Client: The target is a DUF3252 domain-containing protein from Cyanophyceae: MNTTPTPTLLEALPPIYPGVAVRVINPNDTYYCFEGQVQRVTDNHAAVLFEGGNWDKLVTFRLTELEVVDKSRP

The starting antibody Fv is: VH: EVQLVESGAEVKKPGSSVKVSCKASGGSFRKSIFSWVRQAPGQGLEWMGRIYVRNGDTRYAQKFQGRVTITADESTSTAYMELSSLRSEDTAVYYCARGFDGMPGRGLMYWGQGTTVTVSS VL: QSALTQPASVSGSLGQSVTISCTGTSSDVENLDLVSWYQQHPGKAPNLMIYDTNRRSGVSNRFSGSKSGNTASLTISGLQAEDEADYYCSSLARGGYIVFGGGTKLTVL

Predicted complex (target, then binder):
């Protein structure tokens, strides 16, 4: 478990790894447009944690269903 | 403290449009998801649509597609719902309701007081 | 016609318990993963009581939510006169839409 990876940000293709904030971009998904934090990545999937629900709404998505969100904007 | 204050009651003629405002205070406006929910007299709650403020993405219930427009103005922290081609069956109380884009499980946490729109000739 | 089905009315005596059901009737809501419950008194805006199966802060522990299969339930124990109200369930549906049930009028006898 990494507490906080120091990001060497890939300018052209930001990678999805644990701790990264992502948004669901599959328009047919129940969670479309919601944002969560990646907890684990295996193969072509990421487990994403959504806060504010049942505390542990952990949902698995294909990496292609996610986009990285820049949290530096308020 | 989060508060939502809606604009005042409206009396409209058939065929016209109405635009209801929802002024939000508290919380991050940019992270908001505003839904509009209406309730005709003696009837249940009917979801009309919503906007994600951060990126402007909108979704409208099929029943209202083509007649409803939902917008948000970050500079005034105000969400809007406009319903066109009004008919008598559009007479209802119109609520704005607020959730947040990181909290899908929390539902519609905050509600405005409701705006009565009466459509009559 | 709503994709979430609730009974039109339920009744119970003071101090007893009632359960209000909410059943998904279409593929868009059949999972019922994020069901919420709202209480509405006459002339007032709806008030969120239960989100998923959790009580909102400040809501009495007499209110509880549960889910089994495609049916969610709101149980109100120790019924009090002020519990007399309309109750709505809602769910997120496929595509990020929100669906409300038709509502249930609770009468306290």
């Amino acid at each position: 478990m990494n507490t906080t990876p120091t990001p060497t940000l890939l300018e052209a293709l930001p990678p999805i790894y644990p701790g990264v904030a992502v948004r669901v971009i599959n328009p047919n998904d129940t969670y479309y447009c919601f944002e969560g934090q990646v907890q684990r990545v295996t193969d072509n999937h990421a487990a994403v944690l959504f806060e504010g629900g049942n505390w542990d709404k952990l949902v698995t998505f294909r990496l292609t269903e996610l986009e990285v969100v820049d949290k530096s904007r308020p | 403290e989060v508060q939502l204050v809606e604009s005042g009651a409206e009396v409209k003629k058939p065929g016209s449009s109405v635009k209801v405002s929802c002024k939000a205070s508290g919380g991050s406006f940019r992270k908001s998801i505003f839904s509009w929910v209406r309730q005709a007299p003696g009837q249940g709650l009917e979801w009309m649509g919503r906007i994600y403020v951060r990126n402007g993405d909108t979704r409208y219930a099929q029943k209202f597609q083509g007649r409803v427009t939902i917008t948000a103005d970050e500079s005034t922290s105000t969400a809007y719902m406009e319903l066109s081609s009004l008919r008598s069956e559009d007479t209802a109380v119109y609520y704005c309701a607020r959730g947040f884009d990181g909290m899908p499980g929390r539902g519609l946490m905050y509600w405005g007081q409701g705006t009565t729109v009466t459509v009559s000739s | 016609q709503s994709a979430l089905t609730q009974p039109a009315s339920v009744s119970g005596s003071l101090g007893q318990s009632v359960t209000i059901s909410c059943t998904g009737t279409s593929s868009d809501v059949e999972n019922l993963d994020l069901v919420s419950w709202y209480q509405q008194h006459p002339g007032k805006a709806p008030n969120l009581m239960i989100y998923d199966t959790n009580r909102r802060s400040g809501v009495s522990n007499r209110f509880s939510g549960s889910k089994s299969g495609n049916t969610a339930s709101l149980t109100i124990s120790g019924l009090q006169a002020e519990d007399e109200a309309d109750y709505y369930c809602s769910s997120l549906a496929r595509g990020g839409y929100i669906v409300f049930g038709g509502g249930t009028k609770l009468t306290v006898l």

How does it sit?

Consultant: All structures and outcomes here are computed, with no binding measured. Numbering is sequential along each chain. Heavy-chain Ile33 and Pro104 and light-chain Leu34 and Leu92 cover an aromatic patch around target Tyr31 and Phe34. Heavy-chain Tyr52 rests against target Cys33, and salt bridges reach target Glu35 and Lys57.

Client: Heavy-chain Met103 grazes target Phe34 and Glu51, and light-chain Asn54 grazes target Gly53 and Asn54. Say we engineer in heavy-chain Met103Asn/light-chain Asn54Ser. Gain, loss, or no real change?

Consultant: No real change is predicted, so the parent sequence, our running best, stays. Heavy-chain Asn103 hydrogen-bonds to the backbone of target Glu51, but a backbone bond to target Glu35 disappears, perhaps offsetting it.

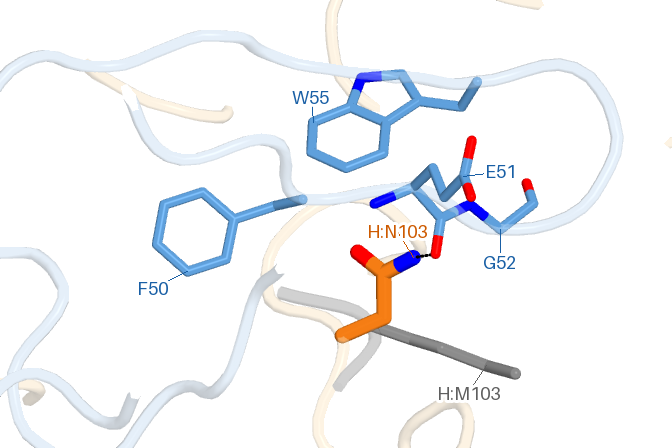
Heavy-chain Met103Asn near target Glu51 and Trp55, with the old side chain gray, the new orange and target residues blue. Only one of the repeated predictions is pictured each time, with dashes for its possible hydrogen bonds; the text goes by what most predictions agree on, which may be fewer bonds.

Client: Heavy-chain Arg54 salt-bridges target Glu35 near like-charged Arg23 and Lys71; light-chain Gly95 makes backbone bonds with target Asn28 and Asp29. Is heavy-chain Arg54Gly/light-chain Gly95Arg a stronger or weaker binder?

Consultant: Weaker, by prediction, and it is dropped. No reliable pose emerges, so contacts cannot explain why.

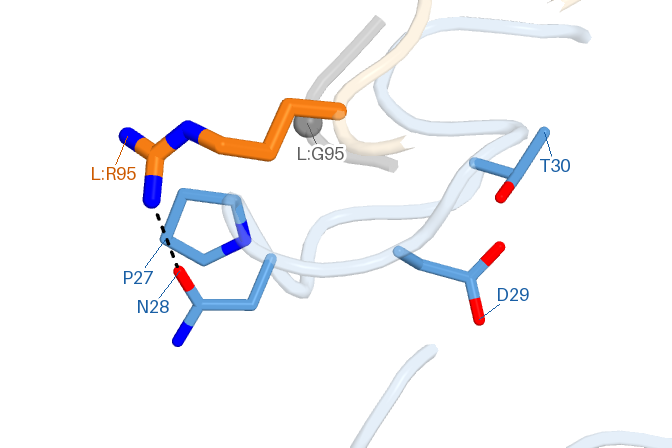
Light-chain Gly95Arg near target Asn28 and Asp29.

Client: Heavy-chain Arg106 lies against target Gly52, while heavy-chain Met103 skims target Phe34. Tell me if heavy-chain Met103Asn/Arg106Leu compromises binding.

Consultant: It doesn't; predicted binding strengthens, and this becomes the parent sequence. Heavy-chain Asn103 bonds to target Gly52's backbone, and heavy-chain Pro104 reaches target Trp55. The leucine has no stable contact, so any contribution from it may be indirect.

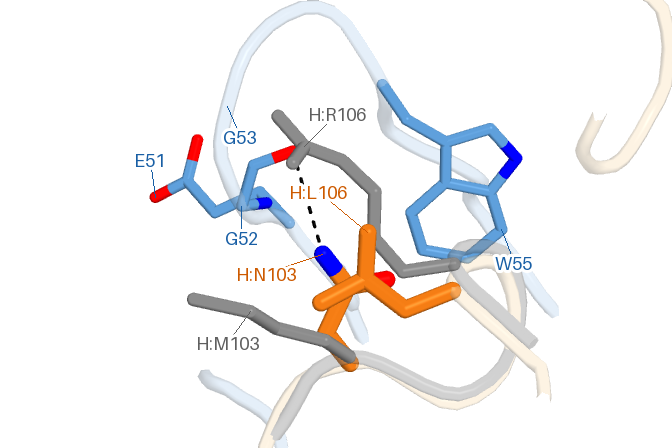
Heavy-chain Met103Asn/Arg106Leu near target Gly52 and Trp55.

Client: Heavy-chain Phe100 brushes target Phe34, and light-chain Gly96 brushes target Asp29 and Thr30. With heavy-chain Phe100Pro/light-chain Gly96Asn, gain, loss, or no real change?

Consultant: A predicted gain, and both replacements carry forward. Light-chain Asn96 packs against target Tyr32 and bonds to its backbone. The pose shifts, and heavy-chain Lys31 pairs with target Glu35. The proline makes no lasting contact but may shape its loop; this step cannot divide the credit.

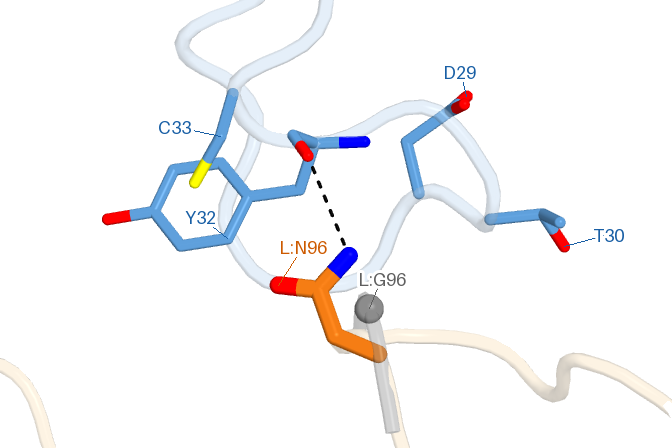
Light-chain Gly96Asn near target Thr30 and Tyr32.

Client: Heavy-chain Lys31 now has that salt bridge, and heavy-chain Pro104 sits on target Cys33 and Phe34. Would you call heavy-chain Lys31Leu/Pro104Tyr stronger or weaker?

Consultant: Far weaker in the prediction, so neither is kept. The tyrosine contacts target Phe34 and Phe50, but the leucine holds nothing. Losing both a charge pair and proline's rigidity may outweigh the aromatic packing.

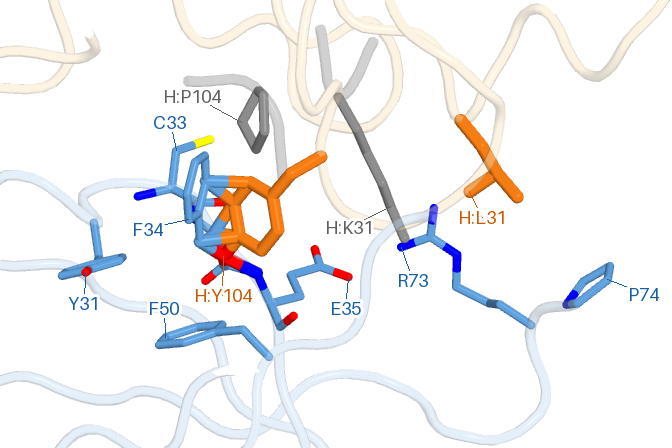
Heavy-chain Lys31Leu/Pro104Tyr near target Phe34, Glu35 and Phe50.

Client: Heavy-chain Tyr52 leans on target Cys33, and heavy-chain Asp57 just reaches target Tyr32. Does heavy-chain Tyr52Ile/Asp57Trp compromise binding?

Consultant: Yes, predicted binding falls sharply, and the parent sequence stands. Both new side chains contact target Tyr32, but heavy-chain Arg54 loses its current salt bridge, to target Glu67. The added hydrophobic contact may come at the expense of the loop's fit.

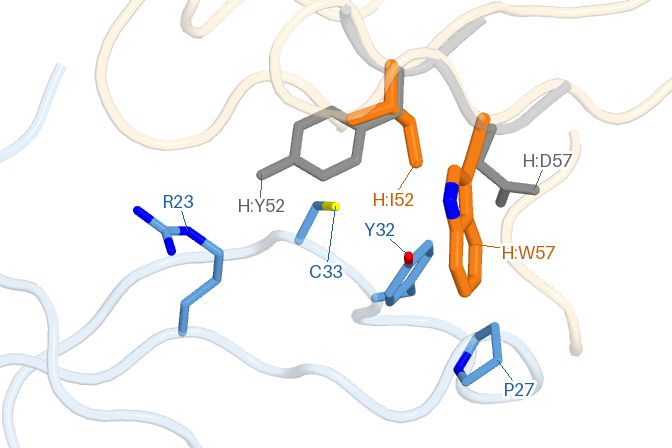
Heavy-chain Tyr52Ile/Asp57Trp near target Pro27, Tyr32 and Cys33.

Client: Heavy-chain Arg50 lightly touches target Tyr32, beside heavy-chain Tyr52 on target Cys33. Say we make heavy-chain Arg50Leu/Tyr52Asp. Gain, loss, or no real change?

Consultant: A large computed loss, also discarded. Neither new residue keeps hold of the target, and heavy-chain Lys31 loses target Glu35. A short, charged aspartate probably cannot supply the ring's packing.

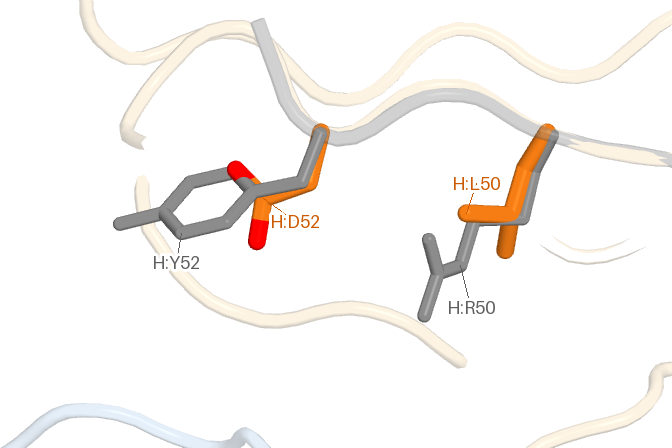
Heavy-chain Arg50Leu/Tyr52Asp, with the old binder laid onto the new pose and no target residue close enough to draw.

Client: Heavy-chain Lys31 pairs with target Glu35, and heavy-chain Ile33 contacts target Cys33. Is heavy-chain Lys31Ser/Ile33Tyr stronger or weaker?

Consultant: Weaker, as modelled, so it is left behind. The tyrosine bonds to target Cys33's backbone, but the serine finds no steady partner. Removing the lysine's salt bridge may again matter, though it is not tested alone.

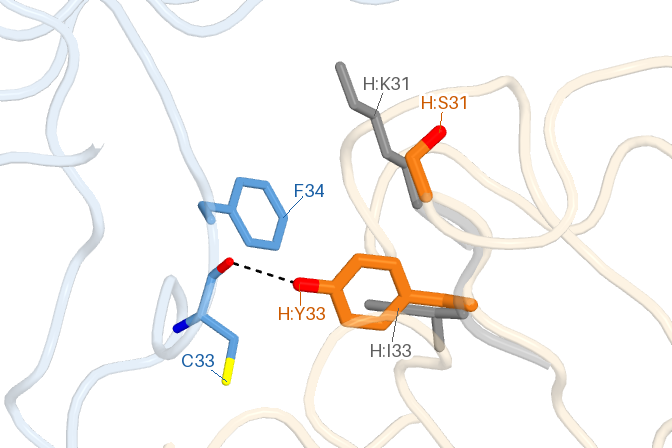
Heavy-chain Lys31Ser/Ile33Tyr near target Cys33 and Phe34, with the old binder laid onto the new pose.

Client: Heavy-chain Asn103 now contacts target Phe34 and Trp55 and bonds to target Glu51's backbone; light-chain Arg55 grazes target Asn54. Tell me if heavy-chain Asn103Lys/light-chain Arg55Ser compromises binding.

Consultant: Yes, binding is expected to weaken, and the parent sequence remains. Lysine preserves the packing but not the backbone bond, suggesting that a short amide suits this spot.

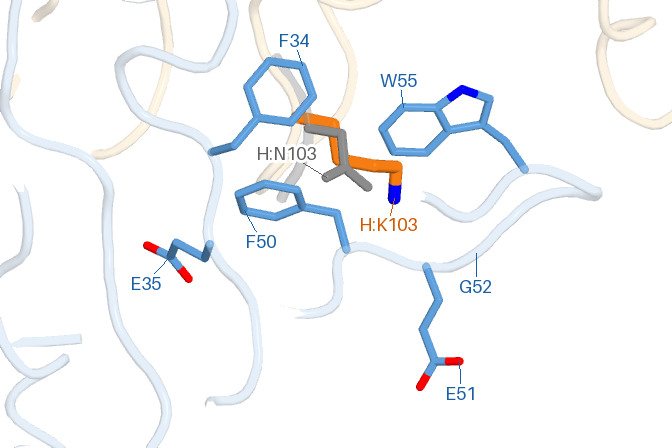
Heavy-chain Asn103Lys near target Phe34, Glu51 and Trp55.

Client: Light-chain Glu30 has no stable contact; light-chain Asn54 bonds to target Asn54's backbone and touches target Trp55. With light-chain Glu30Gly/Asn54Thr, gain, loss, or no real change?

Consultant: A predicted gain, giving a new parent sequence. The threonine gives up the hydrogen bond and nestles against target Asn54 and Trp55, while the glycine stays unengaged. Threonine's methyl group may suit that surface, though an indirect effect of glycine is possible.

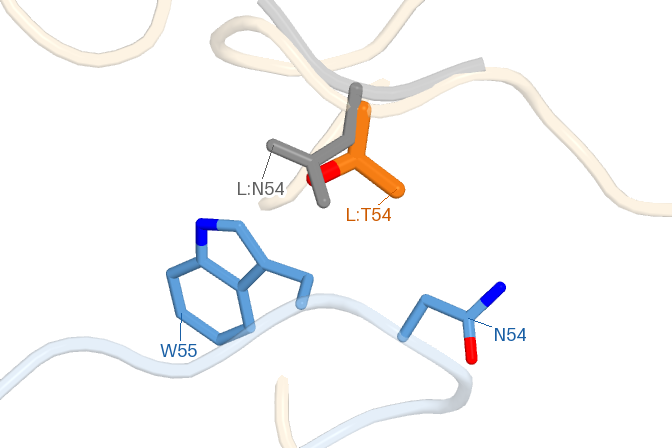
Light-chain Asn54Thr near target Asn54 and Trp55.

Client: Heavy-chain Tyr52 covers target Tyr32 and Cys33; light-chain Asp33 skims target Thr30, Tyr31 and Lys57. Is heavy-chain Tyr52Gln/light-chain Asp33Asn stronger or weaker?

Consultant: Far weaker by prediction, and not adopted. The pose is too uncertain to read. Still, three different replacements of this tyrosine accompany large losses, which suggests its ring matters.

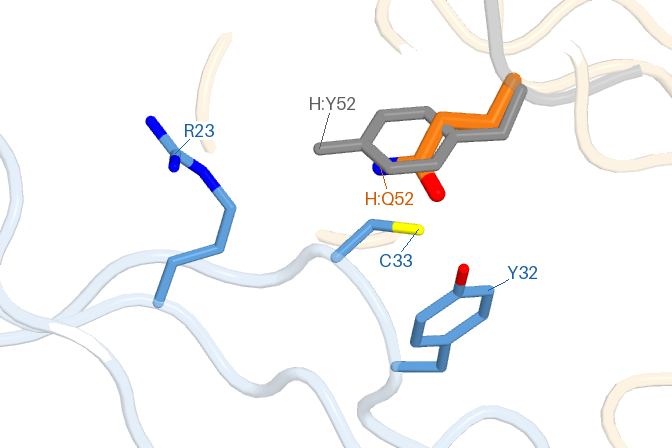
Heavy-chain Tyr52Gln near target Tyr32 and Cys33, with the variant laid onto the earlier pose.

Client: Heavy-chain Leu106 now rests on target Phe34 and Trp55, and light-chain Thr54 on target Asn54 and Trp55. Does heavy-chain Leu106Arg/light-chain Thr54Ser compromise binding?

Consultant: Yes, severely in the prediction, so the parent sequence holds. Arginine trades target Phe34 for Gly52, and serine trades packing for a bond to target Asn54's backbone. The aromatic patch probably prefers leucine to a charged group.

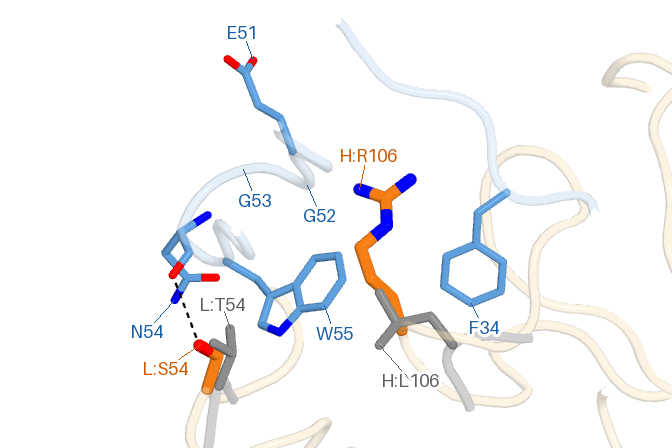
Heavy-chain Leu106Arg/light-chain Thr54Ser near target Phe34, Asn54 and Trp55.

Client: Heavy-chain Asn103 touches target Phe34, Glu51 and Trp55, and light-chain framework residue Tyr51 meets that same tryptophan. Say we introduce heavy-chain Asn103Trp/light-chain Tyr51Ile. Gain, loss, or no real change?

Consultant: A large predicted loss, so both are dropped. The new tryptophan retains the bond to target Glu51, but isoleucine scarcely reaches target Trp55, and light-chain Asp52 loses target Trp55 and Lys57. Added bulk and a missing ring plausibly disrupt the pocket around target Trp55.

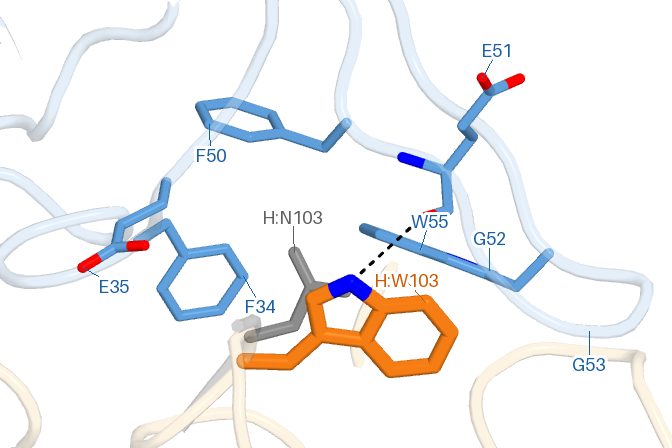
Heavy-chain Asn103Trp near target Glu51, Gly52 and Trp55.

Client: Heavy-chain Gly102 shares a backbone bond with target Glu35, and light-chain Thr54 contacts target Asn54 and Trp55. Is heavy-chain Gly102Asn/light-chain Thr54Ser stronger or weaker?

Consultant: Neither; computed binding is comparable, and the parent sequence stays. The backbone bond survives, needing no particular side chain, and serine keeps both contacts. Its tolerance here points toward heavy-chain Leu106Arg as the main cause of that earlier loss.

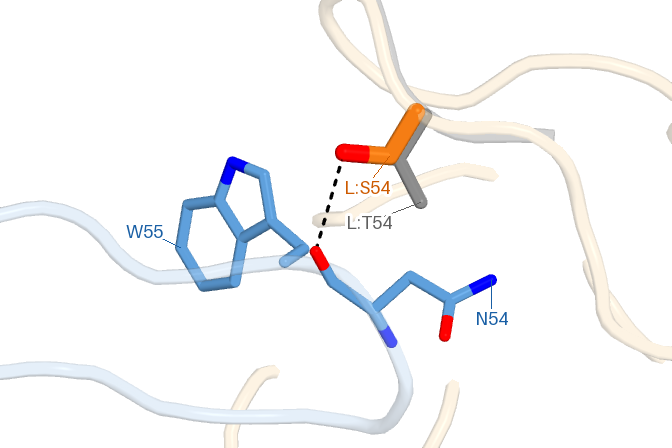
Light-chain Thr54Ser near target Asn54 and Trp55.

Client: Heavy-chain Gly105 grazes target Phe34, while light-chain Leu34 lies against target Tyr31 and Phe34. Tell me if heavy-chain Gly105Leu/light-chain Leu34Arg compromises binding.

Consultant: Yes, modelled binding drops steeply, and neither is retained. The new leucine reaches the aromatic patch, but the arginine sits beside positively charged target Lys57. The pose shifts and heavy-chain Lys31 loses its salt bridge. Crowding and repulsion could both contribute.

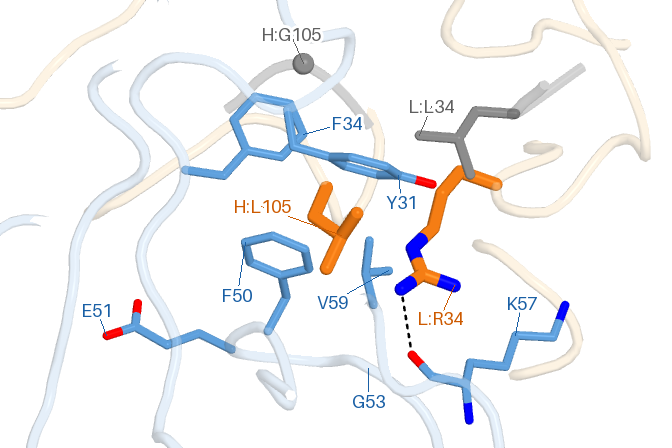
Heavy-chain Gly105Leu/light-chain Leu34Arg near target Tyr31, Phe34 and Lys57.

Client: Heavy-chain Leu106 and light-chain Leu34 together cover target Tyr31, Phe34 and Trp55. With heavy-chain Leu106His/light-chain Leu34Asp, gain, loss, or no real change?

Consultant: A large predicted loss, leaving the parent sequence unchanged. The aspartate hydrogen-bonds to target Tyr31, the histidine disengages, and the pose moves. One polar bond seems poor compensation for two hydrophobic side chains.

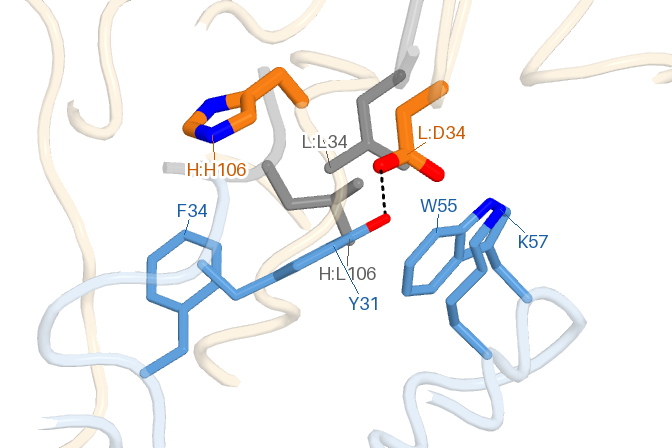
Heavy-chain Leu106His/light-chain Leu34Asp near target Tyr31, Phe34 and Trp55.

Client: Which design comes out best?

Consultant: The one with heavy-chain Phe100Pro/Met103Asn/Arg106Leu and light-chain Glu30Gly/Asn54Thr/Gly96Asn: VH: EVQLVESGAEVKKPGSSVKVSCKASGGSFRKSIFSWVRQAPGQGLEWMGRIYVRNGDTRYAQKFQGRVTITADESTSTAYMELSSLRSEDTAVYYCARGPDGNPGLGLMYWGQGTTVTVSS VL: QSALTQPASVSGSLGQSVTISCTGTSSDVGNLDLVSWYQQHPGKAPNLMIYDTTRRSGVSNRFSGSKSGNTASLTISGLQAEDEADYYCSSLARGNYIVFGGGTKLTVL

It is predicted to bind far better than the start, with moderate confidence in its interface.

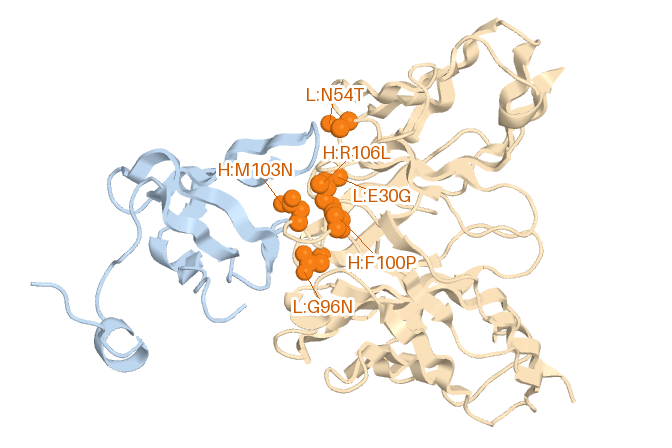
The final complex, with the target pale blue, the binder pale orange and changed side chains as orange spheres.

Client: What does this target want from a binder?

Consultant: The predictions favor hydrophobic cover for target Tyr31, Phe34 and Trp55, from heavy-chain Pro104 and Leu106 and light-chain Leu34 and Tyr51, with a small hydroxyl residue at light-chain position 54. They also favor the ring of heavy-chain Tyr52 against target Tyr32 and Cys33.

Around that core, they favor short amides that bond to the target backbone, at heavy-chain 103 and light-chain 96, and complementary charges: heavy-chain Lys31 with target Glu35, heavy-chain Arg54 with target Glu67, and light-chain Asp52 with target Lys57.

They disfavor charged or polar replacements for the two leucines, losing either tyrosine, and extra bulk at heavy-chain positions 103 to 105. Because the replacements come in pairs, each single-position preference remains an inference.